Mutations at the interface of a nanobody and the toxin RelE

Target, addiction module toxin RelE from Cyclobacteriaceae (possibly a single domain of it): MKVNVQLSKEAENDVLESFRWYESAKKGLGDEFLERLDFALNVIGENPVAYSFRYKKLVRAYPMNQFPFLILYIVKEGFVDVISIFHTSQNPKVWKKRI

Starting binder, a nanobody (VHH) of 126 residues: EVQLVESGGGLVQAGDSLRLSCTASGRTLNIYYMAWFRQAPGKEREFVSVIRWLSGRTDYADSVRGRFSISADSAKNTVYLQMNSLKPEDTAVYYCAVKLPGSGRPNVRSGIGLHWGQGTQVTVSS

Here is the predicted structure of the unmutated complex.
Amino acid sequence: MKVNVQLSKEAENDVLESFRWYESAKKGLGDEFLERLDFALNVIGENPVAYSFRYKKLVRAYPMNQFPFLILYIVKEGFVDVISIFHTSQNPKVWKKRI
Amino acid sequence: EVQLVESGGGLVQAGDSLRLSCTASGRTLNIYYMAWFRQAPGKEREFVSVIRWLSGRTDYADSVRGRFSISADSAKNTVYLQMNSLKPEDTAVYYCAVKLPGSGRPNVRSGIGLHWGQGTQVTVSS
């Protein structure tokens, strides 16, 4: 049974920032990023507990294909809460303060 | 949750123009794309046009390319379909649709995983 996947406000802002960066780098690349993200969110919703914990048996990470991002999420009652769309070169503190 | 309200349908003569609009309630950061589909009597719902919300890139069914134009006003969460040179075969109920992130498999032309409006009737008399 597919679980509802929701992006936090901060994760939505992460998406917008990443989209803008890729689209400015190459026309159409921002759309490609969104397509890979959408695929990943669907996969997470199909089996949220399939991916390893990244932090304190709470935050799980899904590594995106083709883009250097982790989707960081928490499995909650009845839904998945995506807390960050995290570029792997950034300081993890960026998302740890969102917990 | 997103809700869609279409408007602008009506009865027109062949060769006329008509502009449909569709307003989404909800957060625009959750919208991946918005699209128009149509369903003529006795036929399956078919893809008409799509606009990708953030990039503004558009696509059209071959039957309407060059005659129809999709656009968006992101400040108003509204998508438009400008329909020019209308033909009797354009007669259909026109549906607005939206794709939210992670709400299904990404296949804009199939309509799978889309959230739908109630539709607006367009009738083109000869």

Residues are numbered sequentially along each chain, without an antibody numbering scheme. The site lay mainly on target helices, where the hydrophobic L16 and F19 sat among acidic residues. In the nanobody's CDR1, R27 formed a salt bridge and N30 a hydrogen bond with target E12, and L29 rested against target E12 and L16. In CDR2, L54 and S55 covered the hydrophobic patch, while R52 and R57 paired with target E35 and D31. In CDR3, K99 paired with target D38, and the G102 backbone hydrogen-bonded to target K2 and D38.

All structures and effects on binding were computed, not measured, and reflect how a structure prediction model judged the interface. Each variant was made from, and compared with, the best design up to that point, called the baseline.

Variant 1. L54→Y, in CDR2, was predicted to be harmful. The leucine had rested on target L16 and F19, and the larger tyrosine also reached V15 and L34. However, binder R27 and N30 both lost their polar links to target E12. The wider hydrophobic contact may have come at the expense of CDR1's fit, and the mutation was not kept.

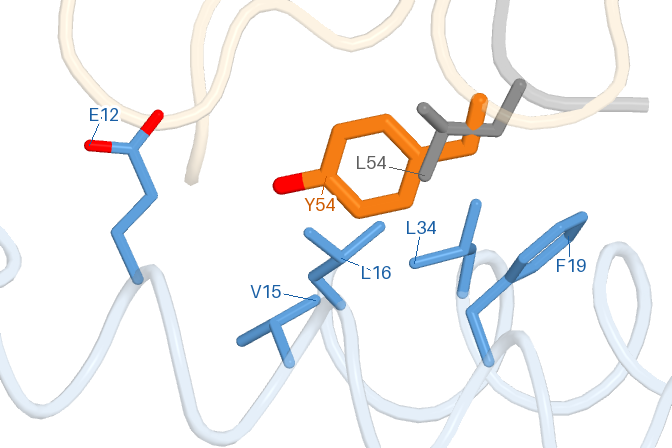
L54→Y beside target E12, V15, L16, F19 and L34, with the old side chain in gray, the new one in orange and target residues in blue. In every panel, a dashed line is a polar contact in that particular model; the discussion ignores those that don't recur across predictions.

Variant 2. N30→K in CDR1 and S55→F in CDR2 were together predicted to be very harmful. N30 had hydrogen-bonded to target E12, and S55 had touched target F19 while hydrogen-bonding to D31. The variant could not be placed reliably on the target, so its new contacts were unknown. Both mutations replaced a compact polar side chain with a larger one, but neither could be blamed individually, and both were dropped.

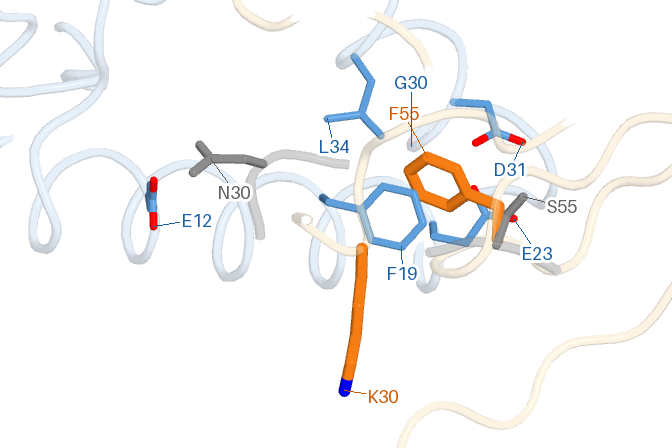
N30→K and S55→F, laid onto the earlier design's pose, near target E12, F19, E23, D31 and L34.

Variant 3. The CDR1 mutation Y32→N was predicted to be harmless, though no improvement. The tyrosine had only grazed target L34, and the asparagine only grazed target D38. Binder N30 lost its hydrogen bond to target E12 with little apparent cost. The aromatic ring seemed to have contributed little, and the baseline stayed as it was.

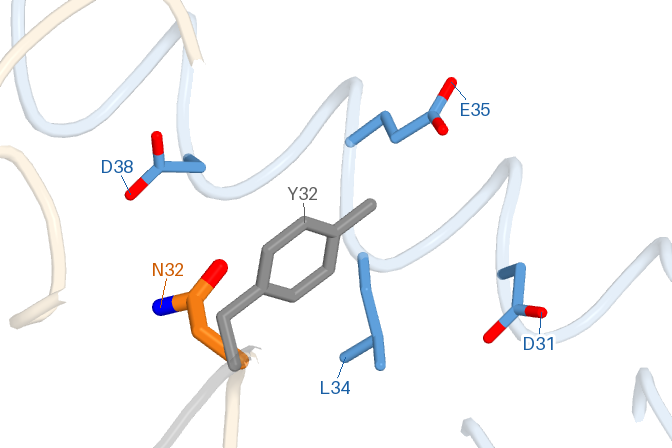
Y32→N with target D31, L34, E35 and D38.

Variant 4. Y32→L was predicted to be very helpful. Where the tyrosine had skimmed target L34, the leucine settled against target D38. A medium-sized aliphatic side chain may have fitted this helix surface better than either a long aromatic ring or a small amide, although the modest change in contacts did not fully explain so large a gain. Binder R27 lost its salt bridge to target E12, which suggested that this pair was dispensable. The variant became the baseline.

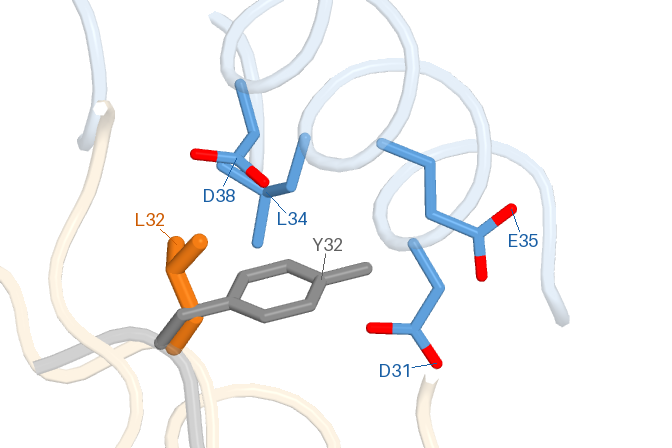
Y32→L with target D31, L34, E35 and D38.

Variant 5. The CDR3 pair S103→D and G104→R was predicted to do substantial harm. S103 had only brushed target K2, D38 and N42, whereas the aspartate formed a salt bridge with K2 and a backbone hydrogen bond with N42. The arginine kept the glycine's backbone hydrogen bond to N42 and added side-chain contact with it. These richer contacts did not account for the outcome, and the two mutations could not be separated. Neither was retained.

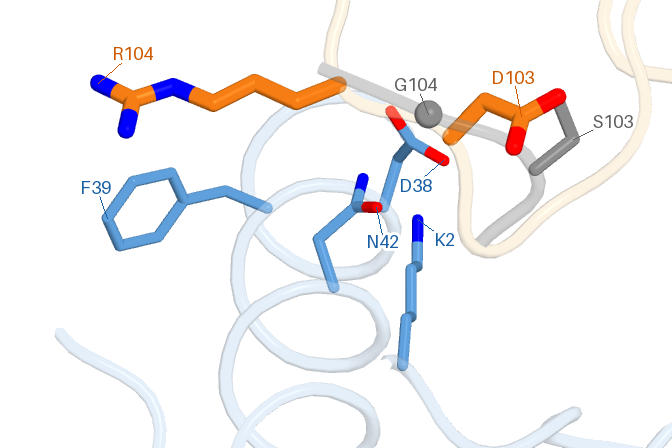
S103→D and G104→R near target K2, D38, F39 and N42.

Variant 6. On its own, G104→S was predicted to be strongly harmful. The backbone hydrogen bond to target N42 disappeared, leaving the serine in marginal contact with target K2, D38 and N42. Gains elsewhere did not compensate: binder R27 bonded to target E12 and the L7 backbone, and the S103 backbone bonded to target K2. Glycine can adopt backbone angles that other residues disfavor, and the loop may have needed that freedom. G104 was kept.

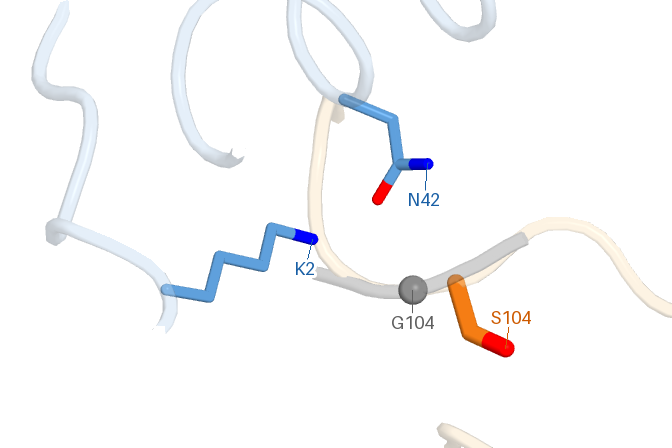
G104→S with target K2 and N42.

Variant 7. For S55→K in CDR2, the prediction was severe harm. The serine had fitted against target F19 and hydrogen-bonded to D31, whereas the lysine variant yielded no dependable binding geometry. A positive charge might seem suited to the neighboring target D31 and E23, but the position probably lacked room for a long side chain. The baseline was unchanged.

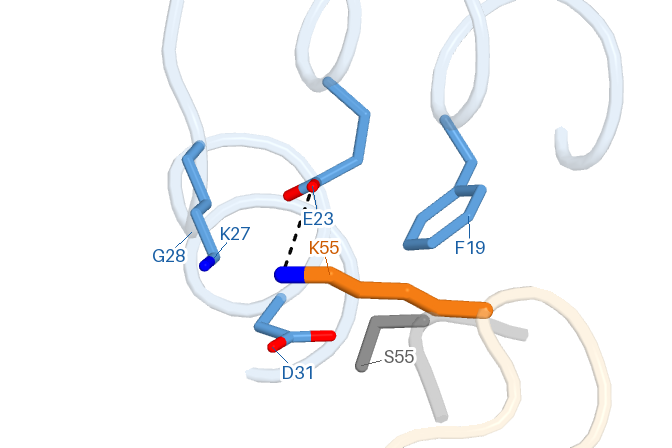
S55→K near target F19, E23, K27, G28 and D31.

Variant 8. G104→L was predicted to be highly harmful. The glycine had hydrogen-bonded to target N42 through its backbone, but with leucine the complex was too uncertain for contacts to be assigned. That both a small polar residue and a larger hydrophobic one fared badly pointed to a constraint on loop shape more than on polarity. The mutation was discarded.

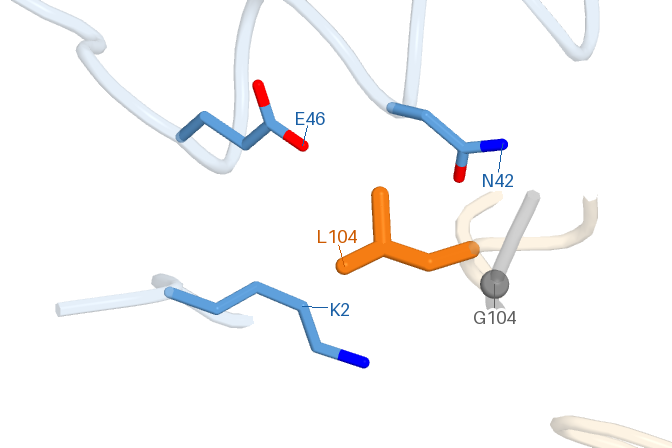
G104→L near target K2, N42 and E46.

Variant 9. P101→F, in CDR3, was predicted to be helpful. The proline had made only glancing contact with target D38 and L41. The phenylalanine lay against both and extended to target L7, L34 and L37. Its ring thus occupied a leucine-rich groove between a strand and a helix, and burying that nonpolar surface was the likely source of the gain. The mutation joined L32 in the baseline.

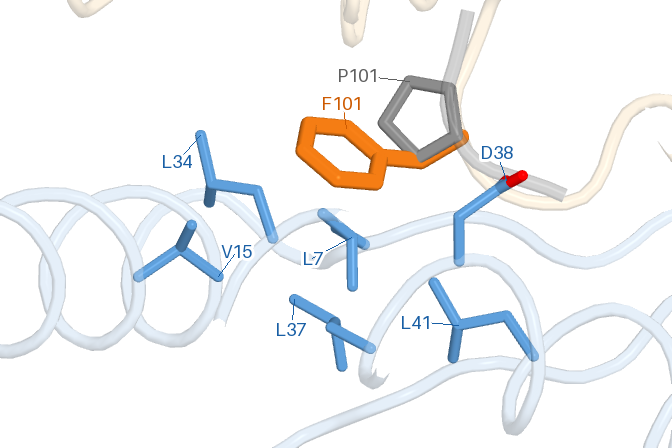
P101→F among target L7, V15, L34, L37, D38 and L41.

Variant 10. The neighboring mutation L100→I was predicted to be neutral. Leucine and isoleucine alike made only faint contact with target D38. With so little of this position at the interface, moving the branch point of the side chain apparently mattered little. The baseline kept L100.

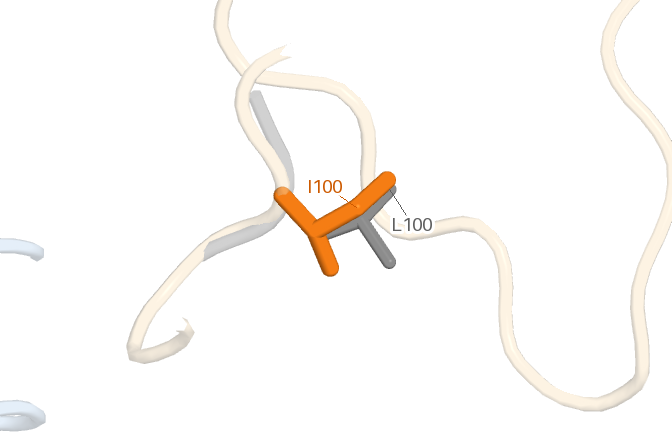
L100→I, with no target residue close enough to be drawn.

Variant 11. L54→Y in CDR2, combined with G113→S in CDR3, was predicted to be helpful. L54 by then touched target L16, F19 and L34, and the tyrosine added V15. Position 113 had no consistent contact with the target as either glycine or serine. Unlike in variant 1, no contacts were lost elsewhere. The baseline now carried L32 and F101 and had already given up the R27 salt bridge, so the tyrosine may have been easier to accommodate. An indirect effect of S113 was also possible, and neither mutation could be credited alone. Both were carried forward.

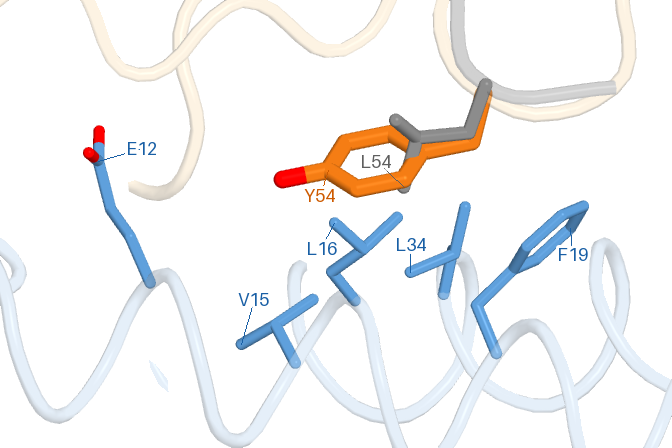
L54→Y with target E12, V15, L16, F19 and L34.

Variant 12. G104→T was predicted to be harmful. The threonine lost the glycine's backbone hydrogen bond to target N42 and merely grazed target K2. The adjacent binder residue R105 also lost its contact with N42 and its salt bridge to target E46. A side chain at 104 appeared to displace this stretch of CDR3, and the variant was set aside.

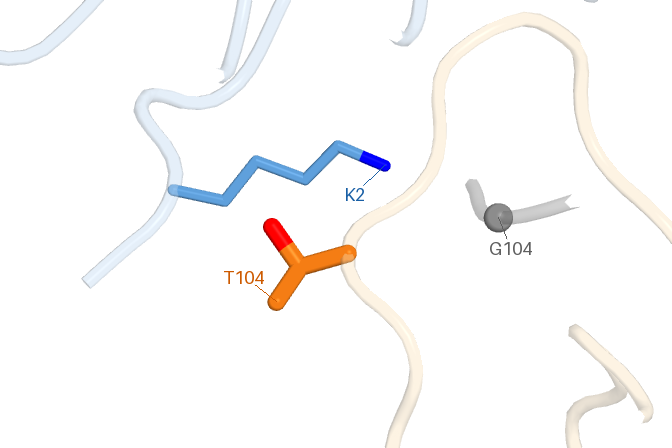
G104→T near target K2, with the old binder laid onto the new pose.

Variant 13. S103→P was predicted to be very harmful. In this baseline the serine's backbone hydrogen-bonded to target N42, which the proline hardly reached. Binder G102 also lost its backbone bond to target K2, and R105 lost its hold on target N42 and E46. Proline has no backbone NH and restricts the chain's conformation, either of which could have disturbed the loop on both sides. S103 was retained.

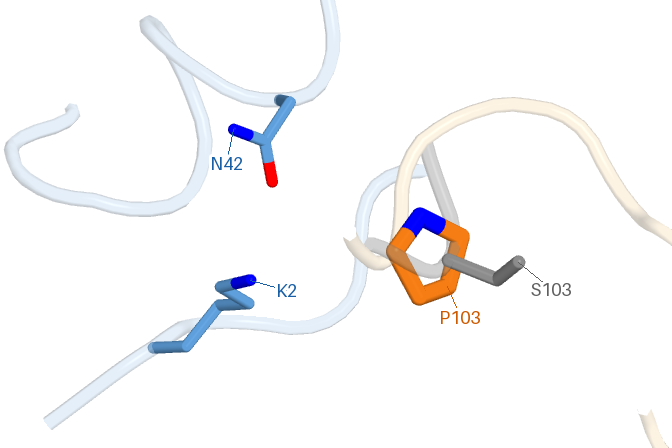
S103→P with target K2 and N42.

Variant 14. Together, G104→L and P106→T in CDR3 were predicted to be harmful. The backbone hydrogen bond from position 104 to target N42 gave way to slight contact with K2 and N42, and T106 lost the proline's marginal contact with target D38. Binder R105 moved from target N42 and E46 to F39. The harm was smaller than in variant 8, but the baseline had changed too, so no rescue by T106 could be inferred. Neither mutation was kept.

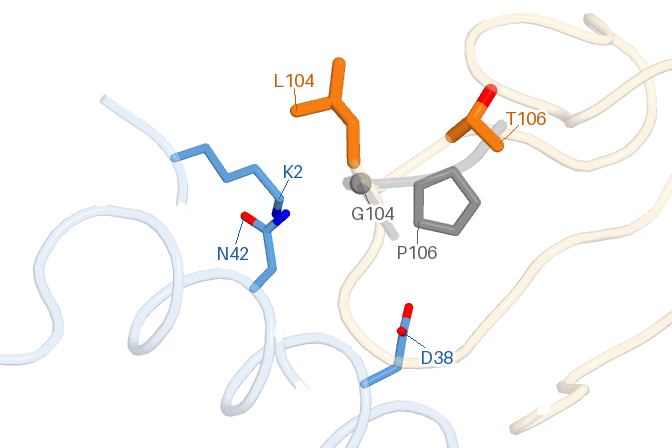
G104→L and P106→T near target K2, D38 and N42.

Variant 15. R105→K, in CDR3, was predicted to be harmless, with no clear change either way. The arginine had lain against target N42 and formed a salt bridge with E46. The lysine kept the positive charge, but lost the bridge and only brushed N42. This suggested that the loss of R105's contacts was not, by itself, what had hurt variants 12 to 14. The baseline kept R105.

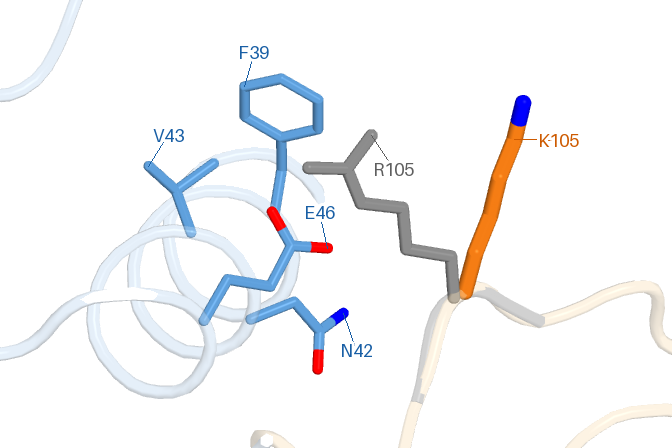
R105→K with target F39, N42, V43 and E46.

Variant 16. The conservative mutation S55→T was predicted to be harmful. Threonine preserved the contact with target F19 but lost the hydrogen bond to D31, despite also having a hydroxyl group. Its extra methyl group may have turned the hydroxyl away, consistent with the tight space inferred from the lysine variant. Serine stayed.

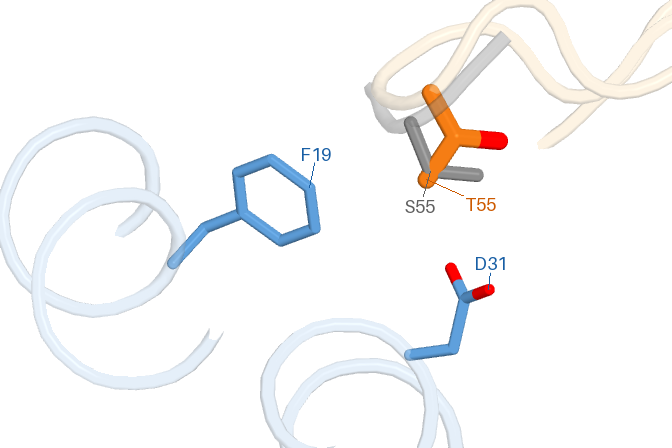
S55→T with target F19 and D31.

Variant 17. The reversion F101→P was predicted to be strongly harmful. The phenylalanine's contacts with target L7, L34, L37, D38 and L41 shrank to light touches on V5, D38 and L41. Binder L32 also lost contact with target L34, and R105 with target N42. The ring therefore seemed both to fill the groove and to help seat other parts of the binder, and it was retained.

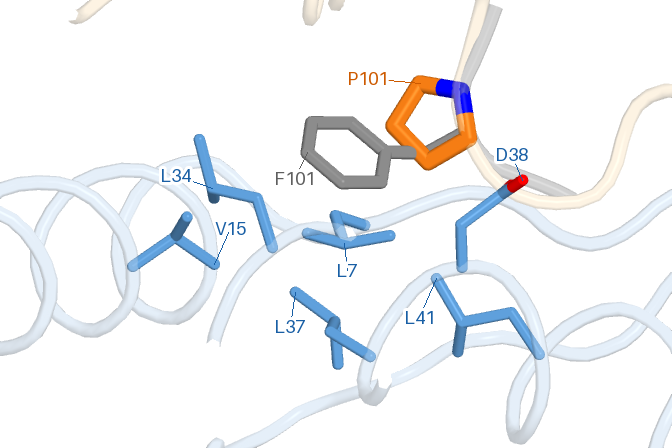
F101→P among target L7, V15, L34, L37, D38 and L41.

Variant 18. For G104→P, the predicted effect was harmful. The backbone hydrogen bond to target N42 was reduced to a glancing contact, and binder R105 lost its salt bridge to target E46. Proline is the most constrained residue, so the result fitted the idea that the loop relied on glycine's small size and backbone freedom. The baseline was unchanged.

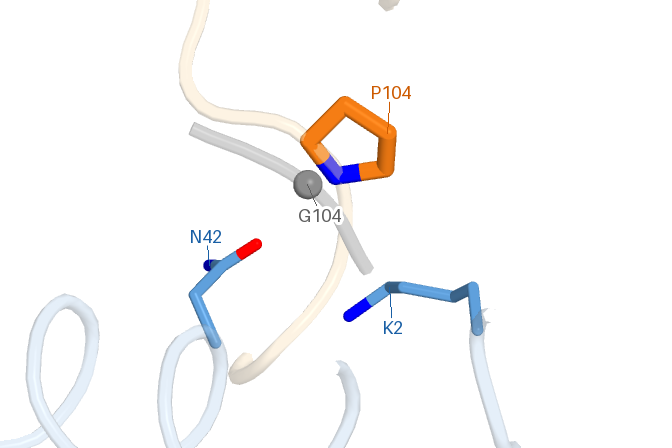
G104→P with target K2 and N42.

Variant 19. R52→F in CDR2 with G102→S in CDR3 was predicted to be severely harmful. R52 had formed a salt bridge with target E35, and the G102 backbone had hydrogen-bonded to target K2 and D38. No trustworthy placement emerged for the variant. Removing a charge partner for E35 or crowding the closely fitted loop could each have been responsible, and both mutations were dropped.

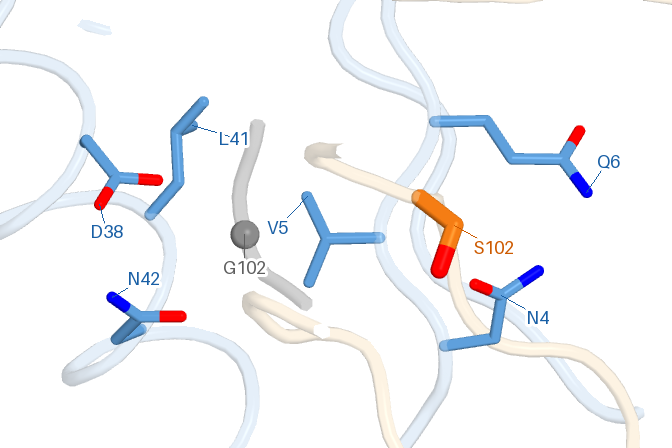
G102→S, laid onto the earlier design's pose, near target N4, V5, Q6, D38, L41 and N42.

The best design overall was variant 11, which carried Y32→L, L54→Y, P101→F and G113→S. Its interface was modelled with confidence, and it was predicted to be a large improvement on the start.

Final binder: EVQLVESGGGLVQAGDSLRLSCTASGRTLNILYMAWFRQAPGKEREFVSVIRWYSGRTDYADSVRGRFSISADSAKNTVYLQMNSLKPEDTAVYYCAVKLFGSGRPNVRSGISLHWGQGTQVTVSS

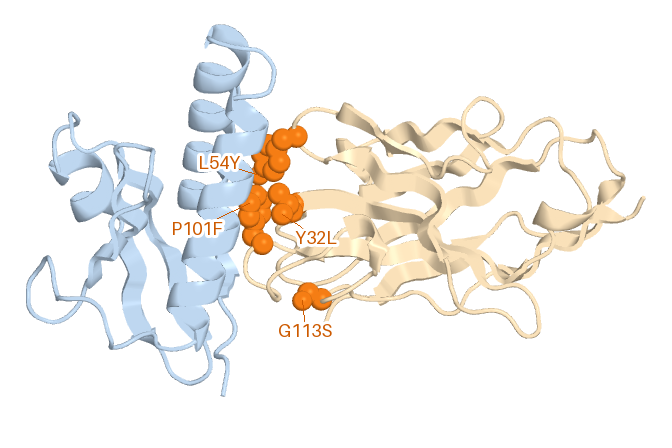
The whole final complex, with the target in pale blue, the binder in pale orange and the side chains that differ from the start as orange spheres.

Against this target, the predictions favored hydrophobic side chains matched to the nonpolar parts of the helices. The best supported were phenylalanine at binder position 101, in the groove lined by target L7, L34, L37 and L41, and leucine at 32, against target L34 and D38. Tyrosine at 54 covered target V15, L16, F19 and L34, but was favored only in the later background and alongside S113.

Polar contacts surrounded this core. Binder R52 paired with target E35, R57 with E23 and D31, and K99 with D38, while N30 hydrogen-bonded to E12 and the L7 backbone. These suited the acidic surface, although none of these binder residues was mutated alone. The salt bridges from R27 and R105 appeared dispensable, and position 100 tolerated isoleucine.

The predictions also favored keeping small residues where the binder approached the target closely: serine at 55, beside target F19 and D31, and G102, S103 and G104, whose backbone bonded to target K2, D38 and N42. The changes to avoid were a larger side chain at 55, proline at 101 or 103, and replacement of G104, which was predicted to be harmful in every variant that included it.